The binder covers a surface of a dienelactone hydrolase domain-containing protein from Bacillales, where a helix bearing acidic and aromatic side chains adjoins a partly hydrophobic patch bordered by serines and basic residues.

Target sequence: MELKQNVEKCVILLHEIYGINQHIRYYADYFFQNGYDVYIPNLLGKDVPYSYENEEVAYHNFSQNIGFDTVLQQTKKLIRNVEQSYNQIQIVGFSIGATVGWLCSDEPSIQKVIGFYGSRIRQYIEIEPKAEVILLYGDKEKSFEPKELKKVLEQKSNVFIEIVEAEHGFADPFSSKYQEEITKQIIERYLL

Starting 64-residue minibinder: MKSIKEEFLDYIKDNDDEESRKFLKYAHNELDGEPSDDTKENADFVKTLSDSEFFAAFRDFFPL

Folding the sequences together gives this model.
């Protein structure tokens, strides 16, 4: 999916296990209204996204049929296809999309990566970002300590981690986990 | 297609690793509040869960 308005800056939006849904379209419209061309690769290769009620099926499909290597190569191909058309390229990703954004942060054509609750980033701490990287985590992650991950990753130049009082999914306006005021502050501070 | 619960229970039949043991204890604690140091007791509890109860604990411990 692409939204173009003949400008020299773009954002690549990387979706969650559900696919391109109202959550991702909300951020696409936000960036488009703020003067960005918008690129949203379909990381699942599906026409219809999973509903939130089908989370287990979506989780299983990503884990068993897709995986990070496939979506990373798709995203890198998109970066190569657009990098000559823009002087500023930003990546914004959510959950699996945040991990993919992190894995792309050493690409020389990327200026900025913003990742929301990329839980699997902790498996890829060896990446050396060339981009400015901002990672947002809720403090209620159960499988790892965001404060410990912050200590490790902020040793790298260009990496900043903010931990907020929230659960995984807090930036999704269509989730029961949504934290409106926290999300608005993050958007104002980091996204533009 | 096997549920994530069925796949996990099949996996632990032949595999005994630290991450699986930690998850079993975590799931027992979260859903019953009486975890055990005996992995077999934690696994026996987890077998009693519905697929949806299992997945909720599994997703929280192994988020994507």
């Amino acid at each position: 999916m692409e939204l173009k308005q003949n400008v020299e800056k773009c954002v690549i939006l990387l979706h969650e296990i559900y696919g391109i849904n109202q959550h991702i379209r909300y951020y696409a419209d936000y960036f488009f209204q703020n003067g960005y061309d918008v690129y949203i690769p379909n990381l699942l290769g599906k026409d219809v996204p999973y509903s939130y009620e089908n989370e287990e099926v979506a989780y299983h499909n990503f884990s068993q049929n897709i995986g990070f290597d496939t979506v990373l190569q798709q995203t890198k191909k998109l970066i190569r296809n657009v990098e000559q058309s823009y002087n500023q390229i930003q990546i914004v990703g959510f959950s699996i999309g945040a991990t993919v954004g992190w894995l792309c942060s050493d690409e020389p054509s990327i200026q900025k990566v913003i990742g929301f609750y990329g839980s699997r980033i902790r498996q890829y701490i060896e990446i050396e970002p060339k981009a400015e990287v901002i990672l947002l985590y809720g403090d209620k992650e159960k499988s790892f300590e965001p404060k410990e991950l912050k200590k490790v990753l902020e040793q790298k130049s260009n990496v900043f981690i903010e931990i907020v009082e929230a659960e995984h999914g807090f930036a999704d306006p269509f989730s029961s986990k949504y934290q409106e005021e926290i999300t608005k502050q993050i958007i104002e501070r980091y996204l533009l | 297609m096997k549920s994530i619960k069925e796949e996990f229970l099949d996996y632990i039949k032949d595999n005994d690793d630290e991450e699986s043991r930690k998850f079993l204890k975590y799931a027992h604690n979260e859903l019953d509040g009486e975890p055990s140091d005996d992995t077999k007791e934690n696994a026996d509890f987890v077998k009693t869960l519905s697929d949806s109860e299992f997945f909720a604990a599994f997703r929280d411990f192994f988020p994507l």

All structures and outcomes here are computed, and none is measured. Each variant derives from the incumbent, the best design so far, and is compared with it. Residues belong to the binder unless marked as the target's.

## Variant 1: I4L/Y26R

In helix 1, I4 rests against target E56, Y59 and H60, while Y26 in helix 2 grazes target K142. I4L/Y26R is predicted to underperform the incumbent by far. No reliable pose emerges, so contacts cannot explain the loss.

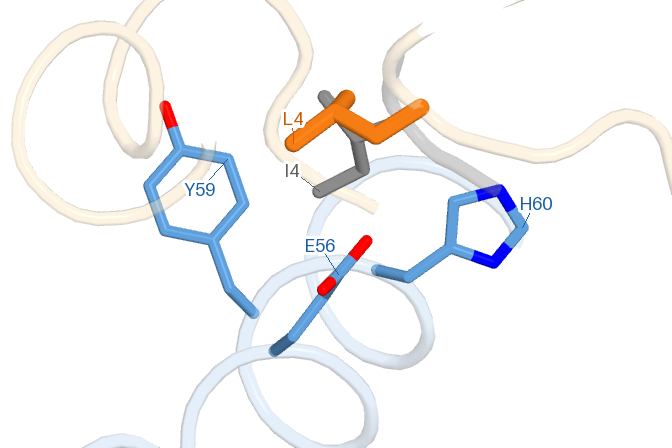
I4L overlaid on the earlier pose, with the old side chain gray, the new orange, and target E56, Y59 and H60 blue. In every panel, a dashed line is a polar contact in that particular model; the text follows the consensus of the predictions, so the two can differ.

## Variant 2: F55E/R59F

In helix 4, F55 lies across target E55, E56 and Y59, and R59 forms a salt bridge with target E55. F55E/R59F shows reduced predicted binding. F59 meets target E56 and Y59, but the bridge is gone, and the new glutamate probably repels nearby target E56.

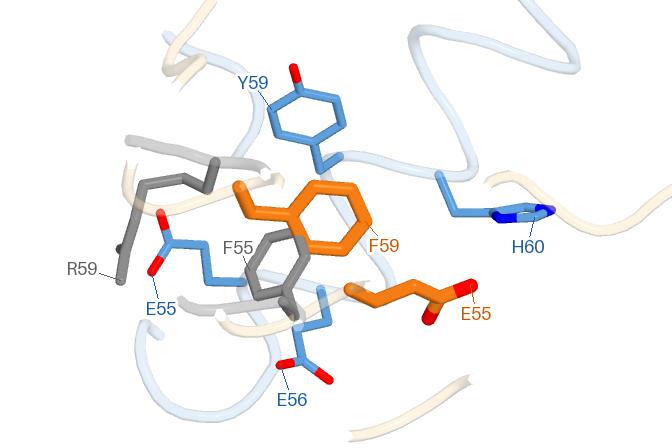
F55E/R59F beside target E55, E56 and Y59.

## Variant 3: F55A/F62Y

F55A removes the ring covering the target helix, and F62Y alters a tail residue whose backbone hydrogen-bonds to target Y59. The predicted advantage goes to the incumbent. Y62 adds contacts with target R120 and S143, but A55 hardly reaches the target and I4 loses its packing, which may outweigh those gains.

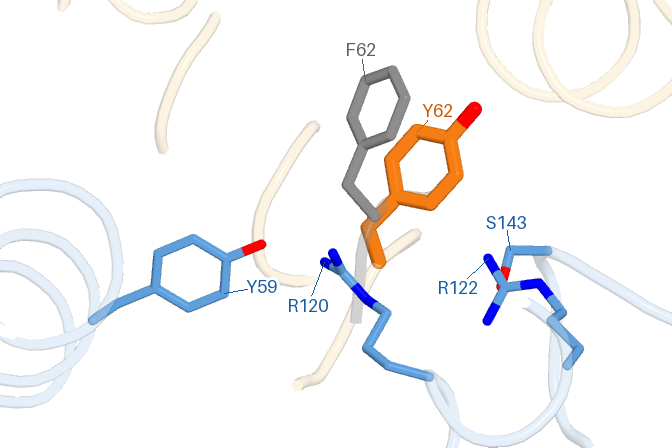
F62Y among target Y59, R120 and S143.

## Variant 4: E7Q/L64P

E7 in helix 1 hydrogen-bonds to target H60, and the terminal L64 nestles against target Y59, F62 and I96. E7Q/L64P is expected to bind about as tightly as the incumbent. Q7 bonds to target H60 and Q64, while P64 touches target I17 and Y59. Its new backbone bonds to target S95 and S119 may offset the lost leucine packing.

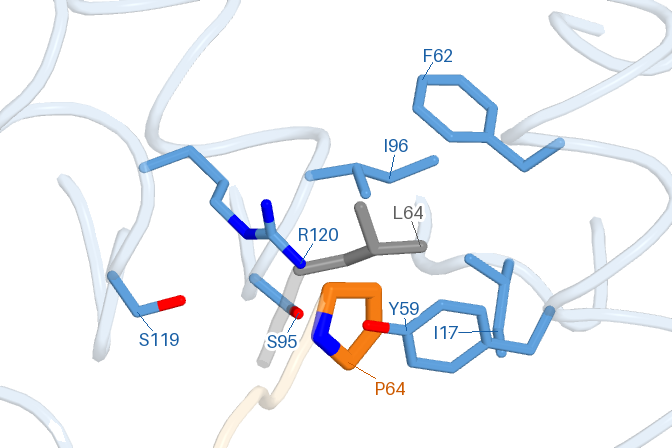
L64P near target I17, Y59, S95 and S119.

## Variant 5: M1E/E7L

The N-terminal M1 and the hydrogen-bonding E7 both lean on target H60. M1E/E7L is predicted to outperform the incumbent and replaces it. E1 now hydrogen-bonds to target H60, as does the K2 backbone, and L7 packs against target Q64. E19 gains a salt bridge to target R122, while D60 loses one to target K142. Keeping a polar partner for the histidine while adding nonpolar packing may explain the gain, though neither mutation is tested alone.

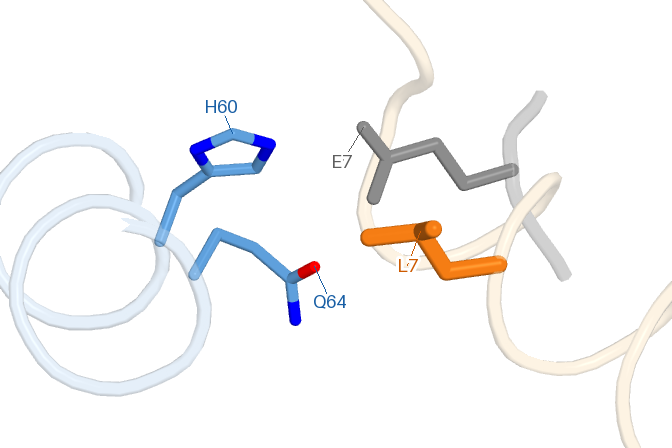
E7L beside target H60 and Q64.

## Variant 6: I4V/L7Q

I4 now contacts target Y59 and H60, and L7 contacts target Q64. I4V/L7Q shows greatly reduced computed binding. V4 touches target E56 instead, and Q7 hydrogen-bonds to target H60, apparently a poor exchange for the larger nonpolar face of helix 1.

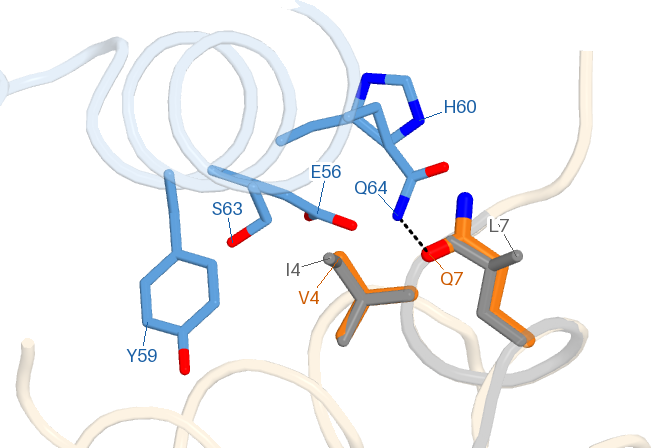
I4V/L7Q facing target E56, Y59, H60 and Q64.

## Variant 7: F58Q/L64V

F58 in helix 4 abuts target Y59, while L64 reaches target I17, Y59, F62, I96 and R120. Against F58Q/L64V, the incumbent holds a large predicted advantage. Q58 retains target Y59 and bonds to target H60, but E1 and K2 release that histidine. The shorter V64 misses target I17 and R120. Reduced hydrophobic burial plausibly contributes.

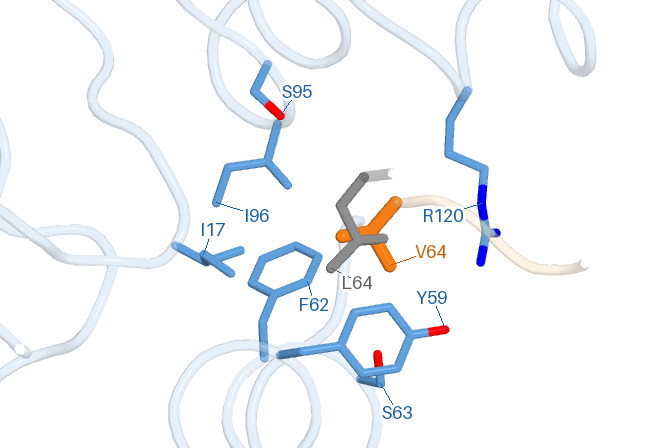
L64V among target I17, Y59, F62 and I96.

## Variant 8: D51L/F55Y

D51 in helix 4 skims target E56, and F55 covers target E55, E56 and Y59. D51L/F55Y is modelled as binding less tightly than the incumbent. Y55 keeps the same partners and L51 has no stable contact, leaving the loss without a clear explanation.

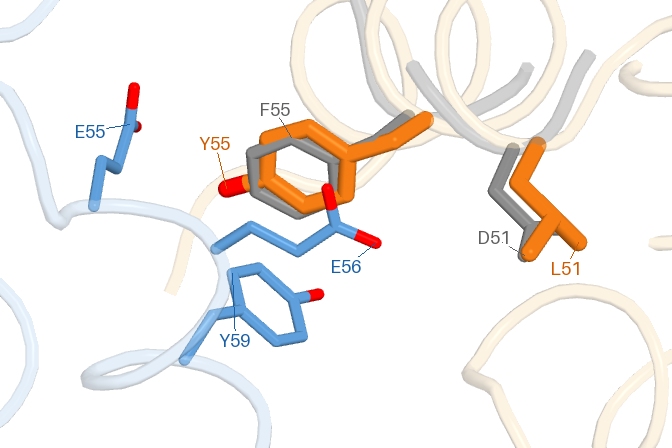
D51L/F55Y beside target E55, E56 and Y59.

## Variant 9: S52A/P63S

S52 in helix 4 brushes target E56. In the tail, P63 rests on target H168 and bonds through its backbone to target R120. S52A/P63S is predicted to underperform the incumbent. A52 makes no lasting contact, and S63 trades the histidine packing for hydrogen bonds to target S119 and S143. Losing proline's rigidity may cost more than these bonds return.

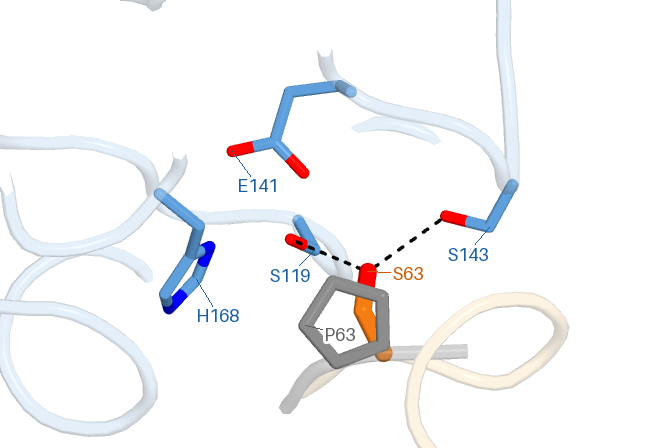
P63S near target S119, S143 and H168.

## Variant 10: Y26H/F55I

Y26 now packs against target K142, and F55 spans target E55, E56 and Y59. Y26H/F55I shows sharply reduced predicted binding. H26 keeps its partner, but I55 loses target E55, and E1 and K2 leave target H60. A branched side chain may seat the binder differently from a flat ring.

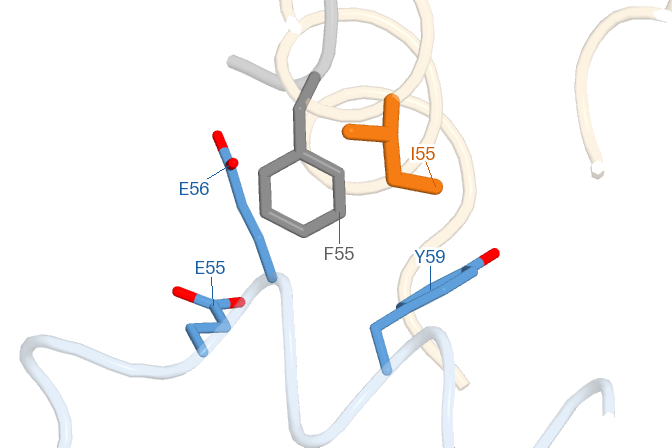
F55I against target E55, E56 and Y59.

## Variant 11: I4Y/Y26L

I4 sits on target Y59 and H60, and Y26 on target K142. The computed comparison with I4Y/Y26L strongly favors the incumbent. Y4 meets target E56 and Y59, L26 disengages, and the N-terminus loses target H60. The bulkier tyrosine may displace helix 1, though either mutation could be responsible.

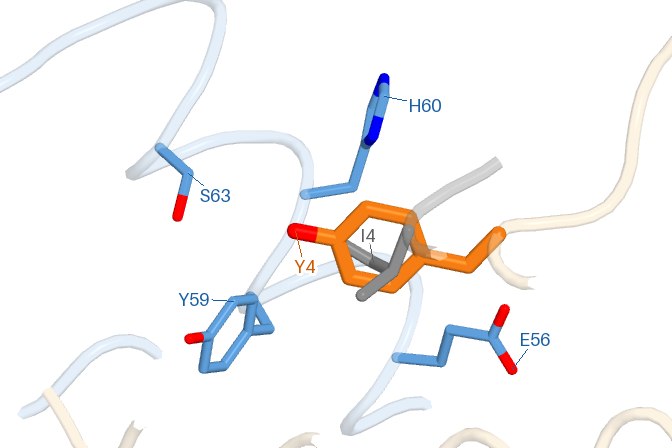
I4Y beside target E56, Y59 and H60.

## Variant 12: D51E/R59A

D51 lies at the fringe of target E56, and R59 forms its salt bridge with target E55. D51E/R59A is predicted to bind more tightly and becomes the incumbent. Neither new residue does more than graze the target, but D60 regains its bridge to target K142, and the P63 backbone bonds to target S119. The pair may act indirectly, letting helix 4 and the tail settle better.

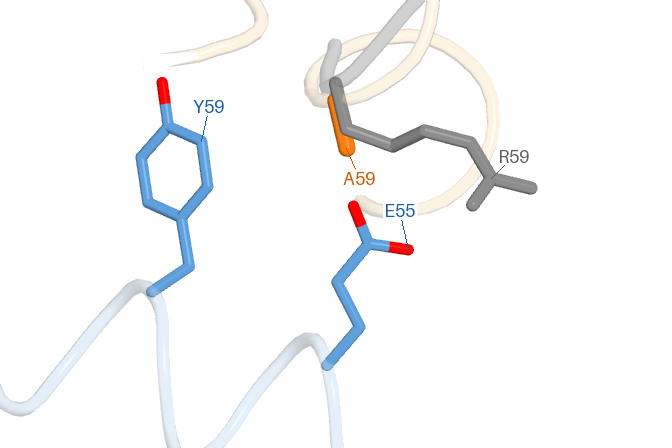
R59A near target E55 and Y59.

## Variant 13: N29E/L31Q

N29 and L31 in helix 2 make no persistent target contact. N29E/L31Q matches the incumbent in predicted binding and is not kept. Both replacements also stay clear of the target, which probably explains the tie.

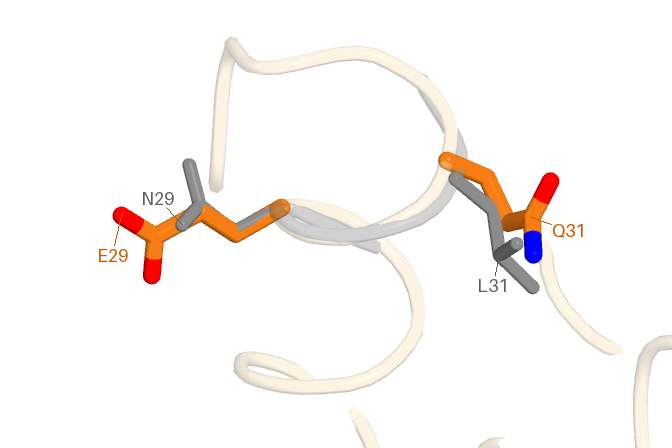
N29E/L31Q, with no target residue close enough to draw.

## Variant 14: F58L/F61I

F58 touches target Y59. F61, late in helix 4, lies against target K142 and S143, with a backbone bond to the serine. F58L/F61I shows much weaker predicted binding. No dependable pose is found, so a need for these rings in seating helix 4 remains conjecture.

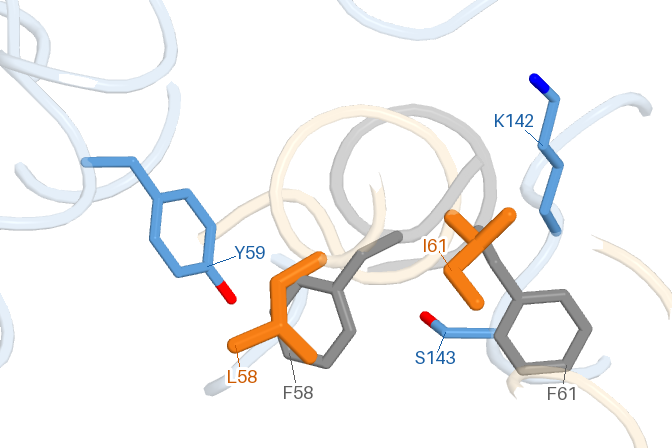
F58L/F61I with target Y59, K142 and S143.

## Variant 15: F62I/L64P

Binder F62 contacts target S143 and makes backbone bonds to target Y59 and R120, while L64 occupies the hydrophobic patch. Against F62I/L64P, the predicted advantage lies heavily with the incumbent. I62 loses the serine contact and the arginine bond, and P64 loses target F62, I96 and R120. The tie in variant 4 casts suspicion on F62I, but L64P has a different background and partner there.

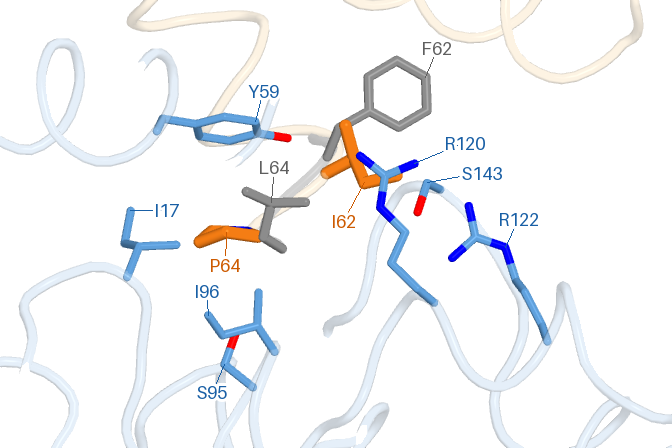
F62I/L64P among target Y59, I96, R120 and S143.

## What the target favors

The best design is variant 12, which carries M1E/E7L/D51E/R59A and is predicted to bind far better than the start, with a confidently modelled interface.

Final sequence: EKSIKELFLDYIKDNDDEESRKFLKYAHNELDGEPSDDTKENADFVKTLSESEFFAAFADFFPL

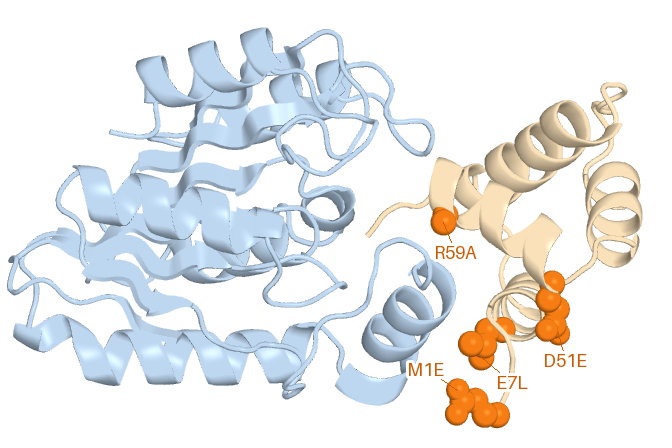
The final complex, with the target pale blue, the binder pale orange and side chains that differ from the start as orange spheres.

Because mutations come in pairs, preferences at single positions remain inferences. Along the target helix, the predictions favor I4, F55 and F58 clustered around target Y59, a hydrogen-bonding E1 at target H60, and a nonpolar L7 at target Q64. Around target K142 and S143, they favor aromatic Y26, F61 and F62, with acidic D60 and E19 pairing with target K142 and R122, respectively. In the tail, they favor a rigid P63 and a hydrophobic L64 long enough to span the patch around target I96, alongside backbone bonds to target Y59, S119 and R120.

The R59 salt bridge appears dispensable. The predictions disfavor variants that reshape I4, replace the interface phenylalanines, place an acid at position 55 beside target E56, or give up close packing for extra hydrogen bonds.